# Fitting an antibody to a MarR family regulator

How does an antibody hold a surface where charged side chains lie among greasy ones? Burying hydrocarbon is favorable, but a charge stripped of water needs a partner in return. Our target, a MarR family winged helix-turn-helix transcriptional regulator from an unclassified Mesorhizobium, poses this problem.

The target sequence: MPSLDENPLKKPPLIGALLRVPAMAIHRRLIRELKASGFDDLTPPHMAVIQYPGPDGMRPSALAERAAMSKQAMNQLLKTLEGMGYITRGGASGDAGGTVVSFTDRGRAAYQKMADILLDIEREWAEELGPKRFRELKALLGDLWDTPLVR

The starting antibody Fv: VH: EVQLVESGGDLVKPGGSLKLSCAASGFIFYFYDMSWVRQTPDKRLEWVATITGVELLTYYPDTVKGRFTISRDNAKNTLYLQMSSLKSEDTAMYYCTRDAGTVLNPDYYFAYWGQGTSVTVSS VL: NIMMTQSPSSLAVSAGEKVTMNCKSSQSLLSKAHGTNDLAWYQQKPGQSPKLLIYWASARASGVPDRFTGSGSGTDFTLTISSVQTEDLAVYYCHQYKRGSPHTFGGGTKLEIK

All structures and binding outcomes here are computed, not measured. Antibody residues are labelled heavy or light and numbered sequentially along each chain; unlabelled residues are the target's. Each round mutates the template, the best design so far.

## Heavy N105Y and light W56D

Would these mutations make binding worse or better? Worse, in the prediction. Heavy Tyr105 in CDR-H3 trades a hydrogen bond to Arg66 for packing on Arg66 and Trp145. Light Asp56 in CDR-L2 gives up the tryptophan's contacts with Met58, Ala62 and Arg66, and the pose shifts. Losing that broad ring plausibly hurts.

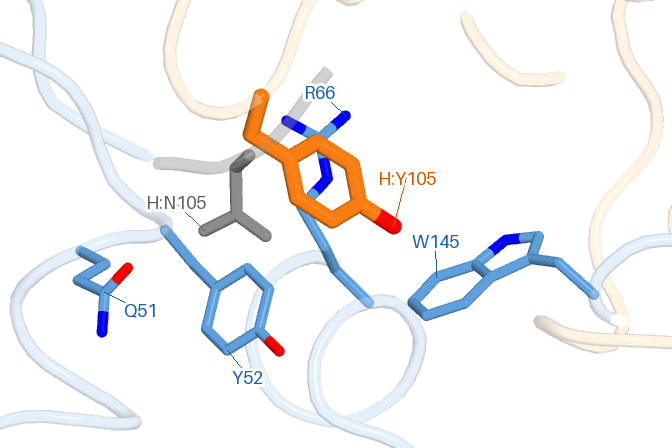
Heavy N105Y with Gln51, Tyr52, Arg66 and Trp145; the old side chain is gray, the new one orange and the target's residues blue. Here and below, any dashes link polar atoms that lie close in one sampled model; the description keeps to bonds found in a majority of the models.

## Heavy E55Q and heavy L104M

Could this pair cost some grip? No, the modelled grip stays much as before. Heavy Gln55 in CDR-H2 replaces a salt bridge to Lys138 with a hydrogen bond, but escapes repulsion from Glu122. Heavy Met104 in CDR-H3, flexible and greasy, keeps leucine's contacts with Tyr111, Met114, Ala115 and Leu118 and adds Gln51.

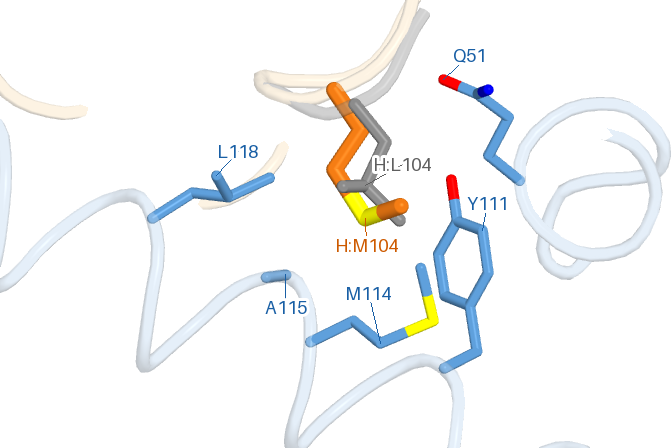
Heavy L104M with Gln51, Tyr111, Met114, Ala115 and Leu118.

## Heavy D107N and light R60K

True or false: these mutations change binding very little. True, as computed. Heavy Asn107 in CDR-H3 loses the salt bridge to Arg66, while light Lys60 in CDR-L2 still sets a positive charge beside Arg59. Light Asp66 gains a bridge to Arg59, perhaps compensating.

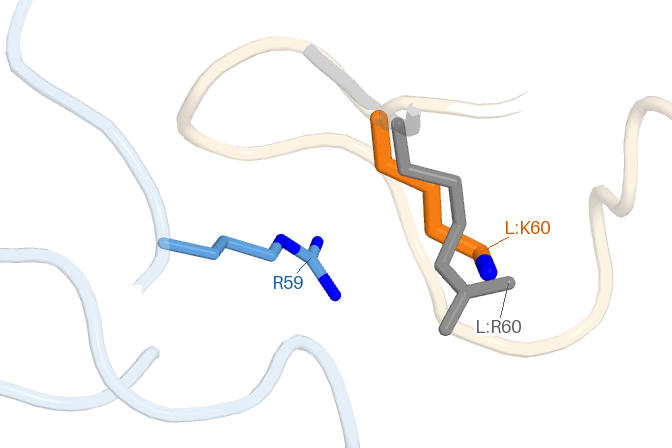
Light R60K with Arg59.

## Heavy L104S and light S31L

What do these substitutions do to binding? Predicted binding becomes far weaker. No reliable pose emerges, so we cannot inspect new contacts. Light Ser31 in CDR-L1 only grazed Trp145 and Asp146, whereas heavy Leu104 lay against a hydrophobic helical patch. Small, polar serine there is the likelier culprit, though both changed together.

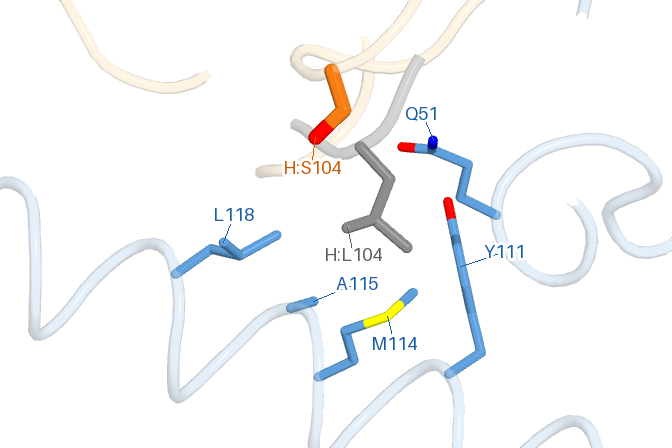
Heavy L104S with Tyr111, Met114, Ala115 and Leu118.

## Light R60A and light R99K

Are these likely to make the antibody stickier? No, predicted binding is about unchanged. Light Ala60 removes the like charge beside Arg59 and keeps its backbone hydrogen bond. Light Lys99 in CDR-L3 leaves Gly142 for a salt bridge with Asp146, but light Ala33 loses its backbone bond to Trp145. Gains and losses may cancel.

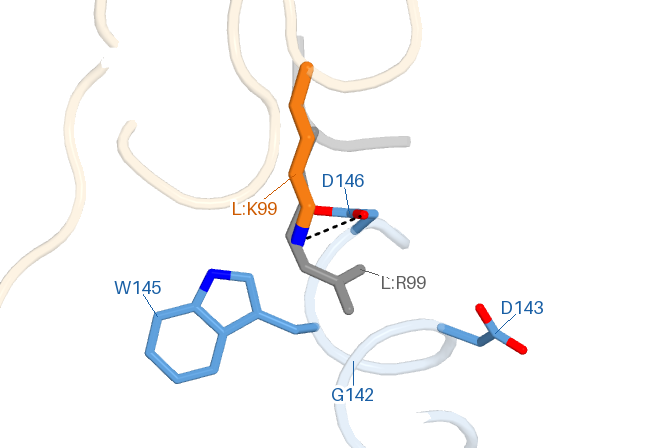
Light R99K with Gly142, Trp145 and Asp146.

## Heavy Y30N and heavy R98Y

Should these go into a matured antibody? No, they are expected to undermine binding. Heavy Tyr30 in CDR-H1 bonded to Asp116 and touched Leu119; the shorter asparagine holds neither. Heavy Tyr98 in CDR-H3 exchanges a salt bridge with Asp56 for packing on Pro55, which apparently cannot repay the lost polar links.

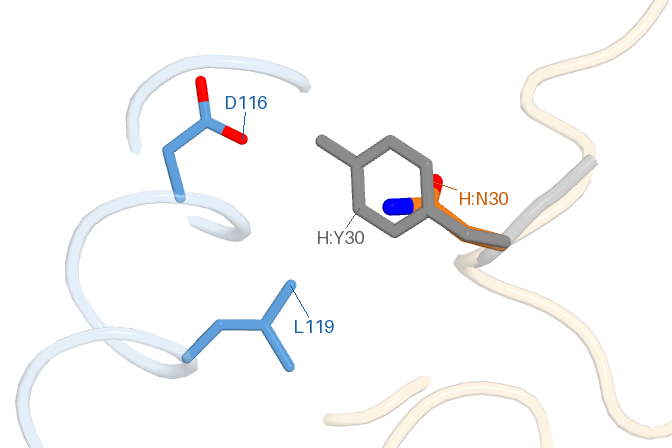
Heavy Y30N with Asp116 and Leu119.

## Heavy L104F and heavy D107E

Would these larger side chains help or hinder? They hinder predicted binding. Heavy Glu107 preserves the bridge to Arg66, but heavy Phe104 leaves Tyr111 and Met114 and picks up Leu119, which heavy Val103 loses. A rigid ring may fit this patch less well than leucine or methionine.

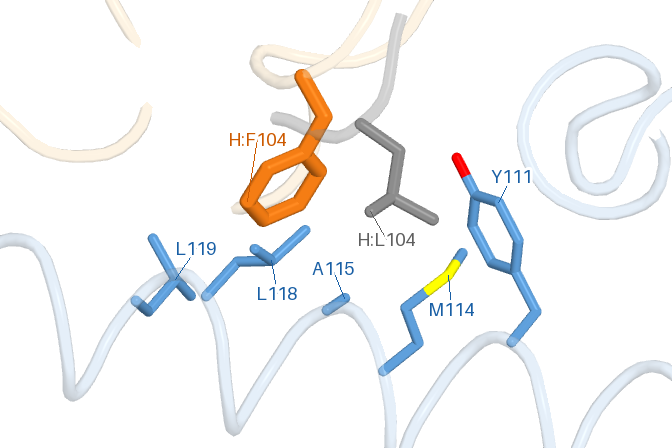
Heavy L104F with Tyr111, Met114, Ala115, Leu118 and Leu119.

## Light K32Y and light R60Q

Could these mutations loosen the grip? No, the modelled grip tightens greatly, and this becomes the template. Light Tyr32 in CDR-L1 keeps lysine's contacts with Asp146, Thr147 and Arg151 and adds Pro148, a natural partner for a ring. Light Gln60 replaces repulsion from Arg59 with a hydrogen bond. Salt bridges also form from light Asp66 to Arg59 and light Arg99 to Asp146. Both mutations remove a positive charge near a target arginine, and we cannot divide the credit.

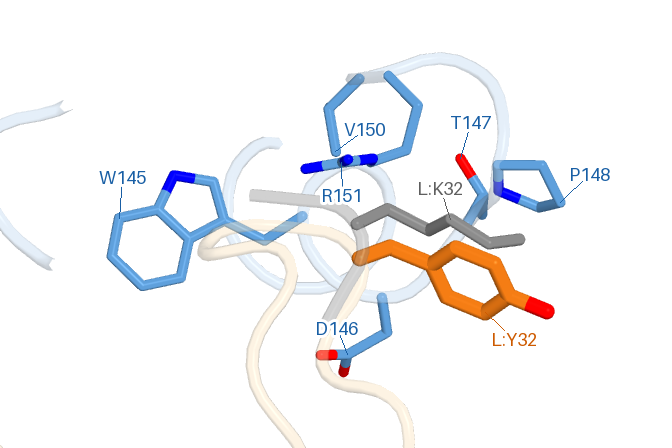
Light K32Y with Asp146, Thr147, Pro148 and Arg151.

## Heavy Y32W and light Y55D

True or false: this pair hardly affects binding. False; computed binding deteriorates sharply. Heavy Trp32 in CDR-H1 loses tyrosine's contact with Pro55. In the framework, light Asp55 replaces a ring that grazed Met58 and Ala62 and bridges to Arg66, but neighboring light Trp56 comes off Met58 and Ala62. The lost packing seems to outweigh the ion pair.

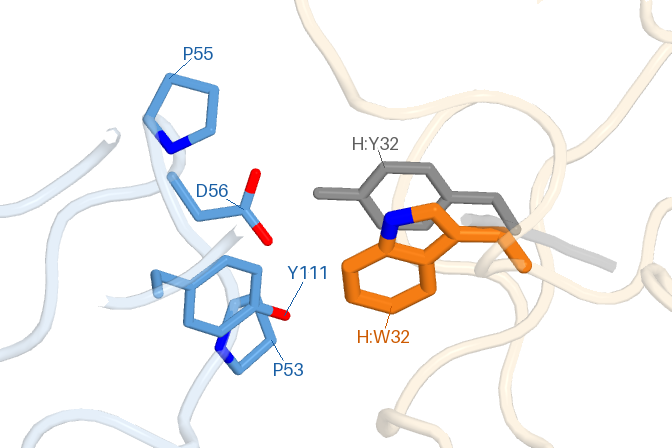
Heavy Y32W with Pro53, Pro55, Asp56 and Tyr111.

## Heavy A111R and light Q60E

What consequence do these new charges have? Essentially none for predicted binding. Heavy Arg111 in CDR-H3 only brushes Asp56, as alanine did. Light Glu60 turns a hydrogen bond with Arg59 into a salt bridge, whose benefit may be spent on shedding water.

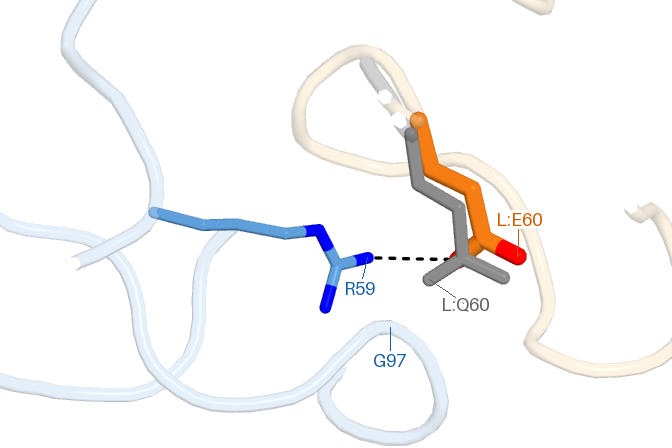
Light Q60E with Arg59 and Gly97.

## Heavy Y30R and light Y32W

Is the antibody likely to be stickier with these? No, it is predicted to bind about as well. Heavy Arg30 loses Leu119 but still engages Asp116, now through a salt bridge. Light Trp32 covers the same residues as tyrosine, so its extra bulk finds no new partner.

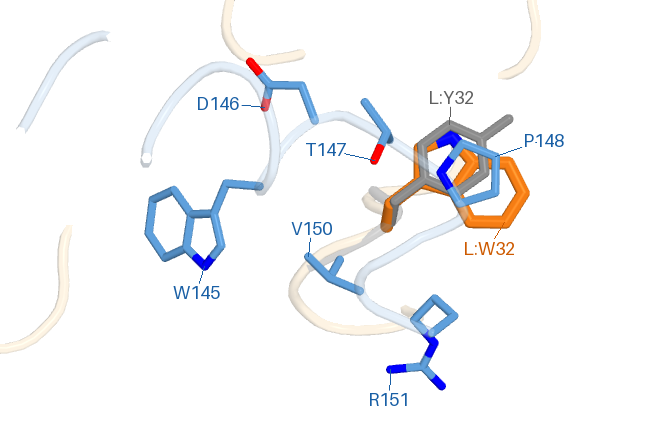
Light Y32W with Asp146, Thr147, Pro148 and Arg151.

## Heavy F31L and heavy A100G

Do these belong in a matured antibody? Yes, they boost predicted binding, and this design becomes the template. Heavy Leu31 in CDR-H1 keeps Tyr111 but releases Gln112 and Ala115, while heavy Tyr30 gains a hydrogen bond to Gln112. Heavy Gly100 in CDR-H3, like alanine, scarcely meets Asp56. Smaller residues may let the loops settle, but the contacts explain little.

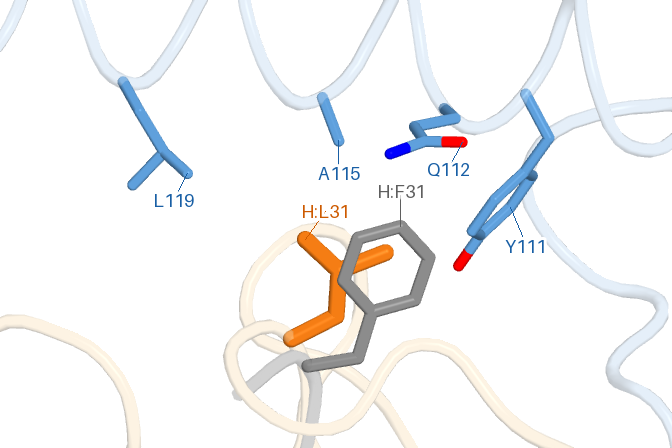
Heavy F31L with Tyr111, Gln112, Ala115 and Leu119.

## Heavy Y30F and heavy G100R

Would binding be better or worse with this pair? The model says worse. Heavy Arg100 gains a salt bridge to Asp56 and bonds to the backbone of Pro53 and Gly57. Heavy Phe30 touches Leu119 but, lacking a hydroxyl, forfeits the bonds to Gln112 and Asp116. Taken with asparagine and arginine at this position, that suggests the link to Asp116 matters.

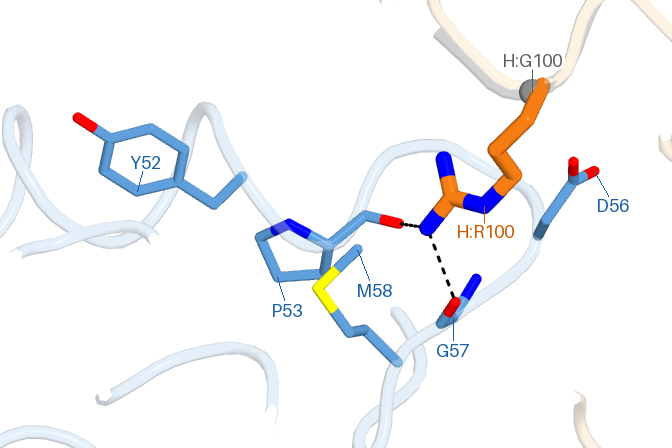
Heavy G100R with Pro53, Asp56 and Gly57.

## Light H34F and light G100R

Might these weaken the hold? No, the predicted hold is about the same. Light Phe34 in CDR-L1 stays against Arg66, trading histidine's hydrogen bond for packing on Trp145. Light Arg100 in CDR-L3 bridges to Asp143 and Asp146, where glycine had no lasting contact. Why this brings no net gain is unclear.

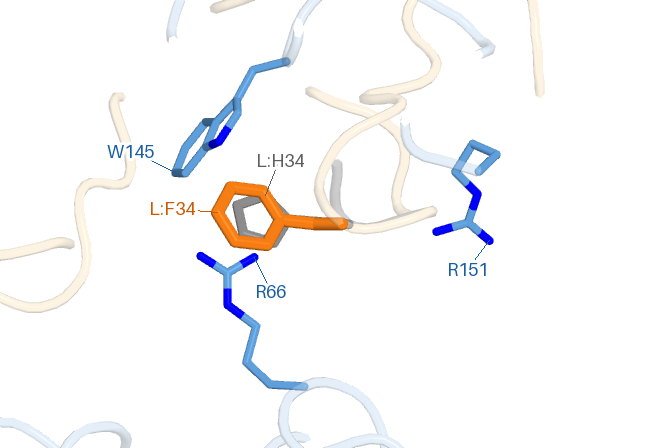
Light H34F with Arg66, Trp145 and Arg151.

## Heavy G26E and light A59K

True or false: these mutations leave binding much as it is. False; modelled binding declines. Heavy position 26 in CDR-H1 has no stable contact before or after. Light Lys59 in CDR-L2 bridges to Glu65, where alanine skimmed Ala62. Meanwhile light Trp56 loses Met58, light His34 its packing on Arg66, and heavy Leu104 loses Tyr111, which probably costs more than the bridge earns.

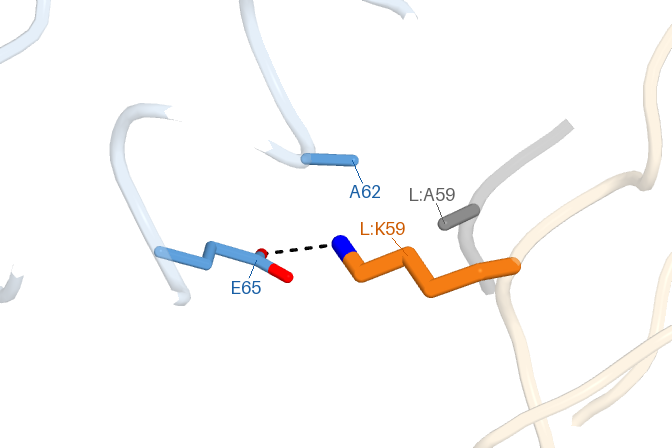
Light A59K with Ala62 and Glu65.

## Heavy G100L and light Y32F

What follows from these two changes? Computed binding barely moves, and the template stays. Heavy Leu100 remains marginal to Asp56, though heavy Arg98 loses its bridge there. Light Phe32 keeps tyrosine's packing and adds a backbone bond to Arg151, suggesting that the ring matters more than the hydroxyl.

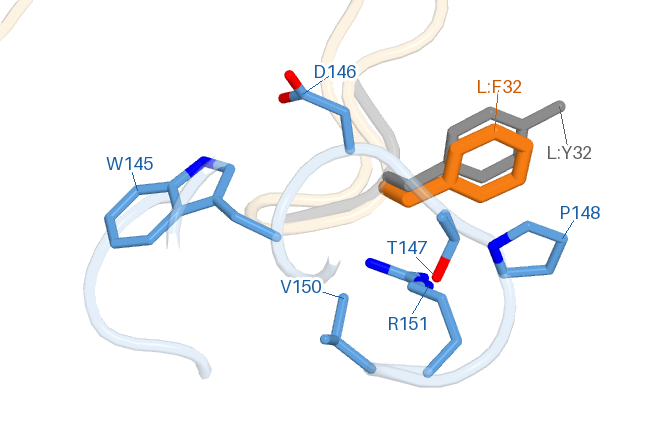
Light Y32F with Asp146, Thr147, Pro148 and Arg151.

## What does this target want?

The best design carries light K32Y and R60Q with heavy F31L and A100G. It has a confidently modelled interface and is predicted to bind far better than the start.

Its sequence: VH: EVQLVESGGDLVKPGGSLKLSCAASGFIFYLYDMSWVRQTPDKRLEWVATITGVELLTYYPDTVKGRFTISRDNAKNTLYLQMSSLKSEDTAMYYCTRDGGTVLNPDYYFAYWGQGTSVTVSS VL: NIMMTQSPSSLAVSAGEKVTMNCKSSQSLLSYAHGTNDLAWYQQKPGQSPKLLIYWASAQASGVPDRFTGSGSGTDFTLTISSVQTEDLAVYYCHQYKRGSPHTFGGGTKLEIK

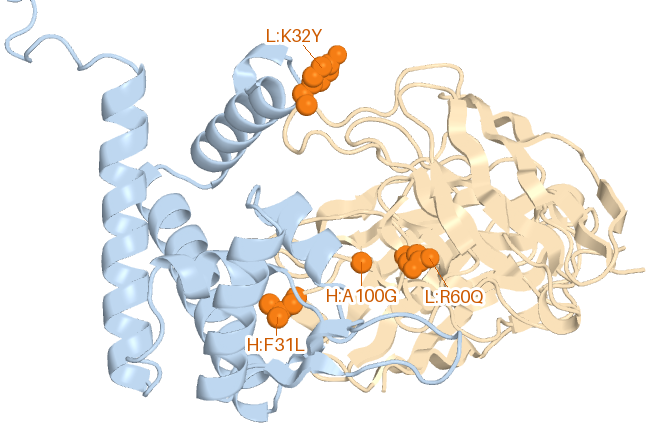
The whole final complex, target pale blue and antibody pale orange, with side chains that differ from the start as orange spheres.

On the heavy chain, the predictions favor leucine or methionine at 104 against Tyr111, Ala115 and Leu118, and a long hydrogen-bond donor at 30 for Asp116. They favor keeping heavy Tyr32 on Pro55 and heavy Leu31 together with heavy Gly100. On the light chain, they favor an aromatic ring at 32 over Asp146 to Arg151, a neutral polar or acidic residue at 60 beside Arg59, and light Trp56 across Met58, Ala62 and Arg66.

Since mutations came in pairs, each preference is an inference. The predictions argue against serine or phenylalanine at heavy 104, aspartate in place of the rings at light 55 and 56, and adding salt bridges at the expense of existing packing.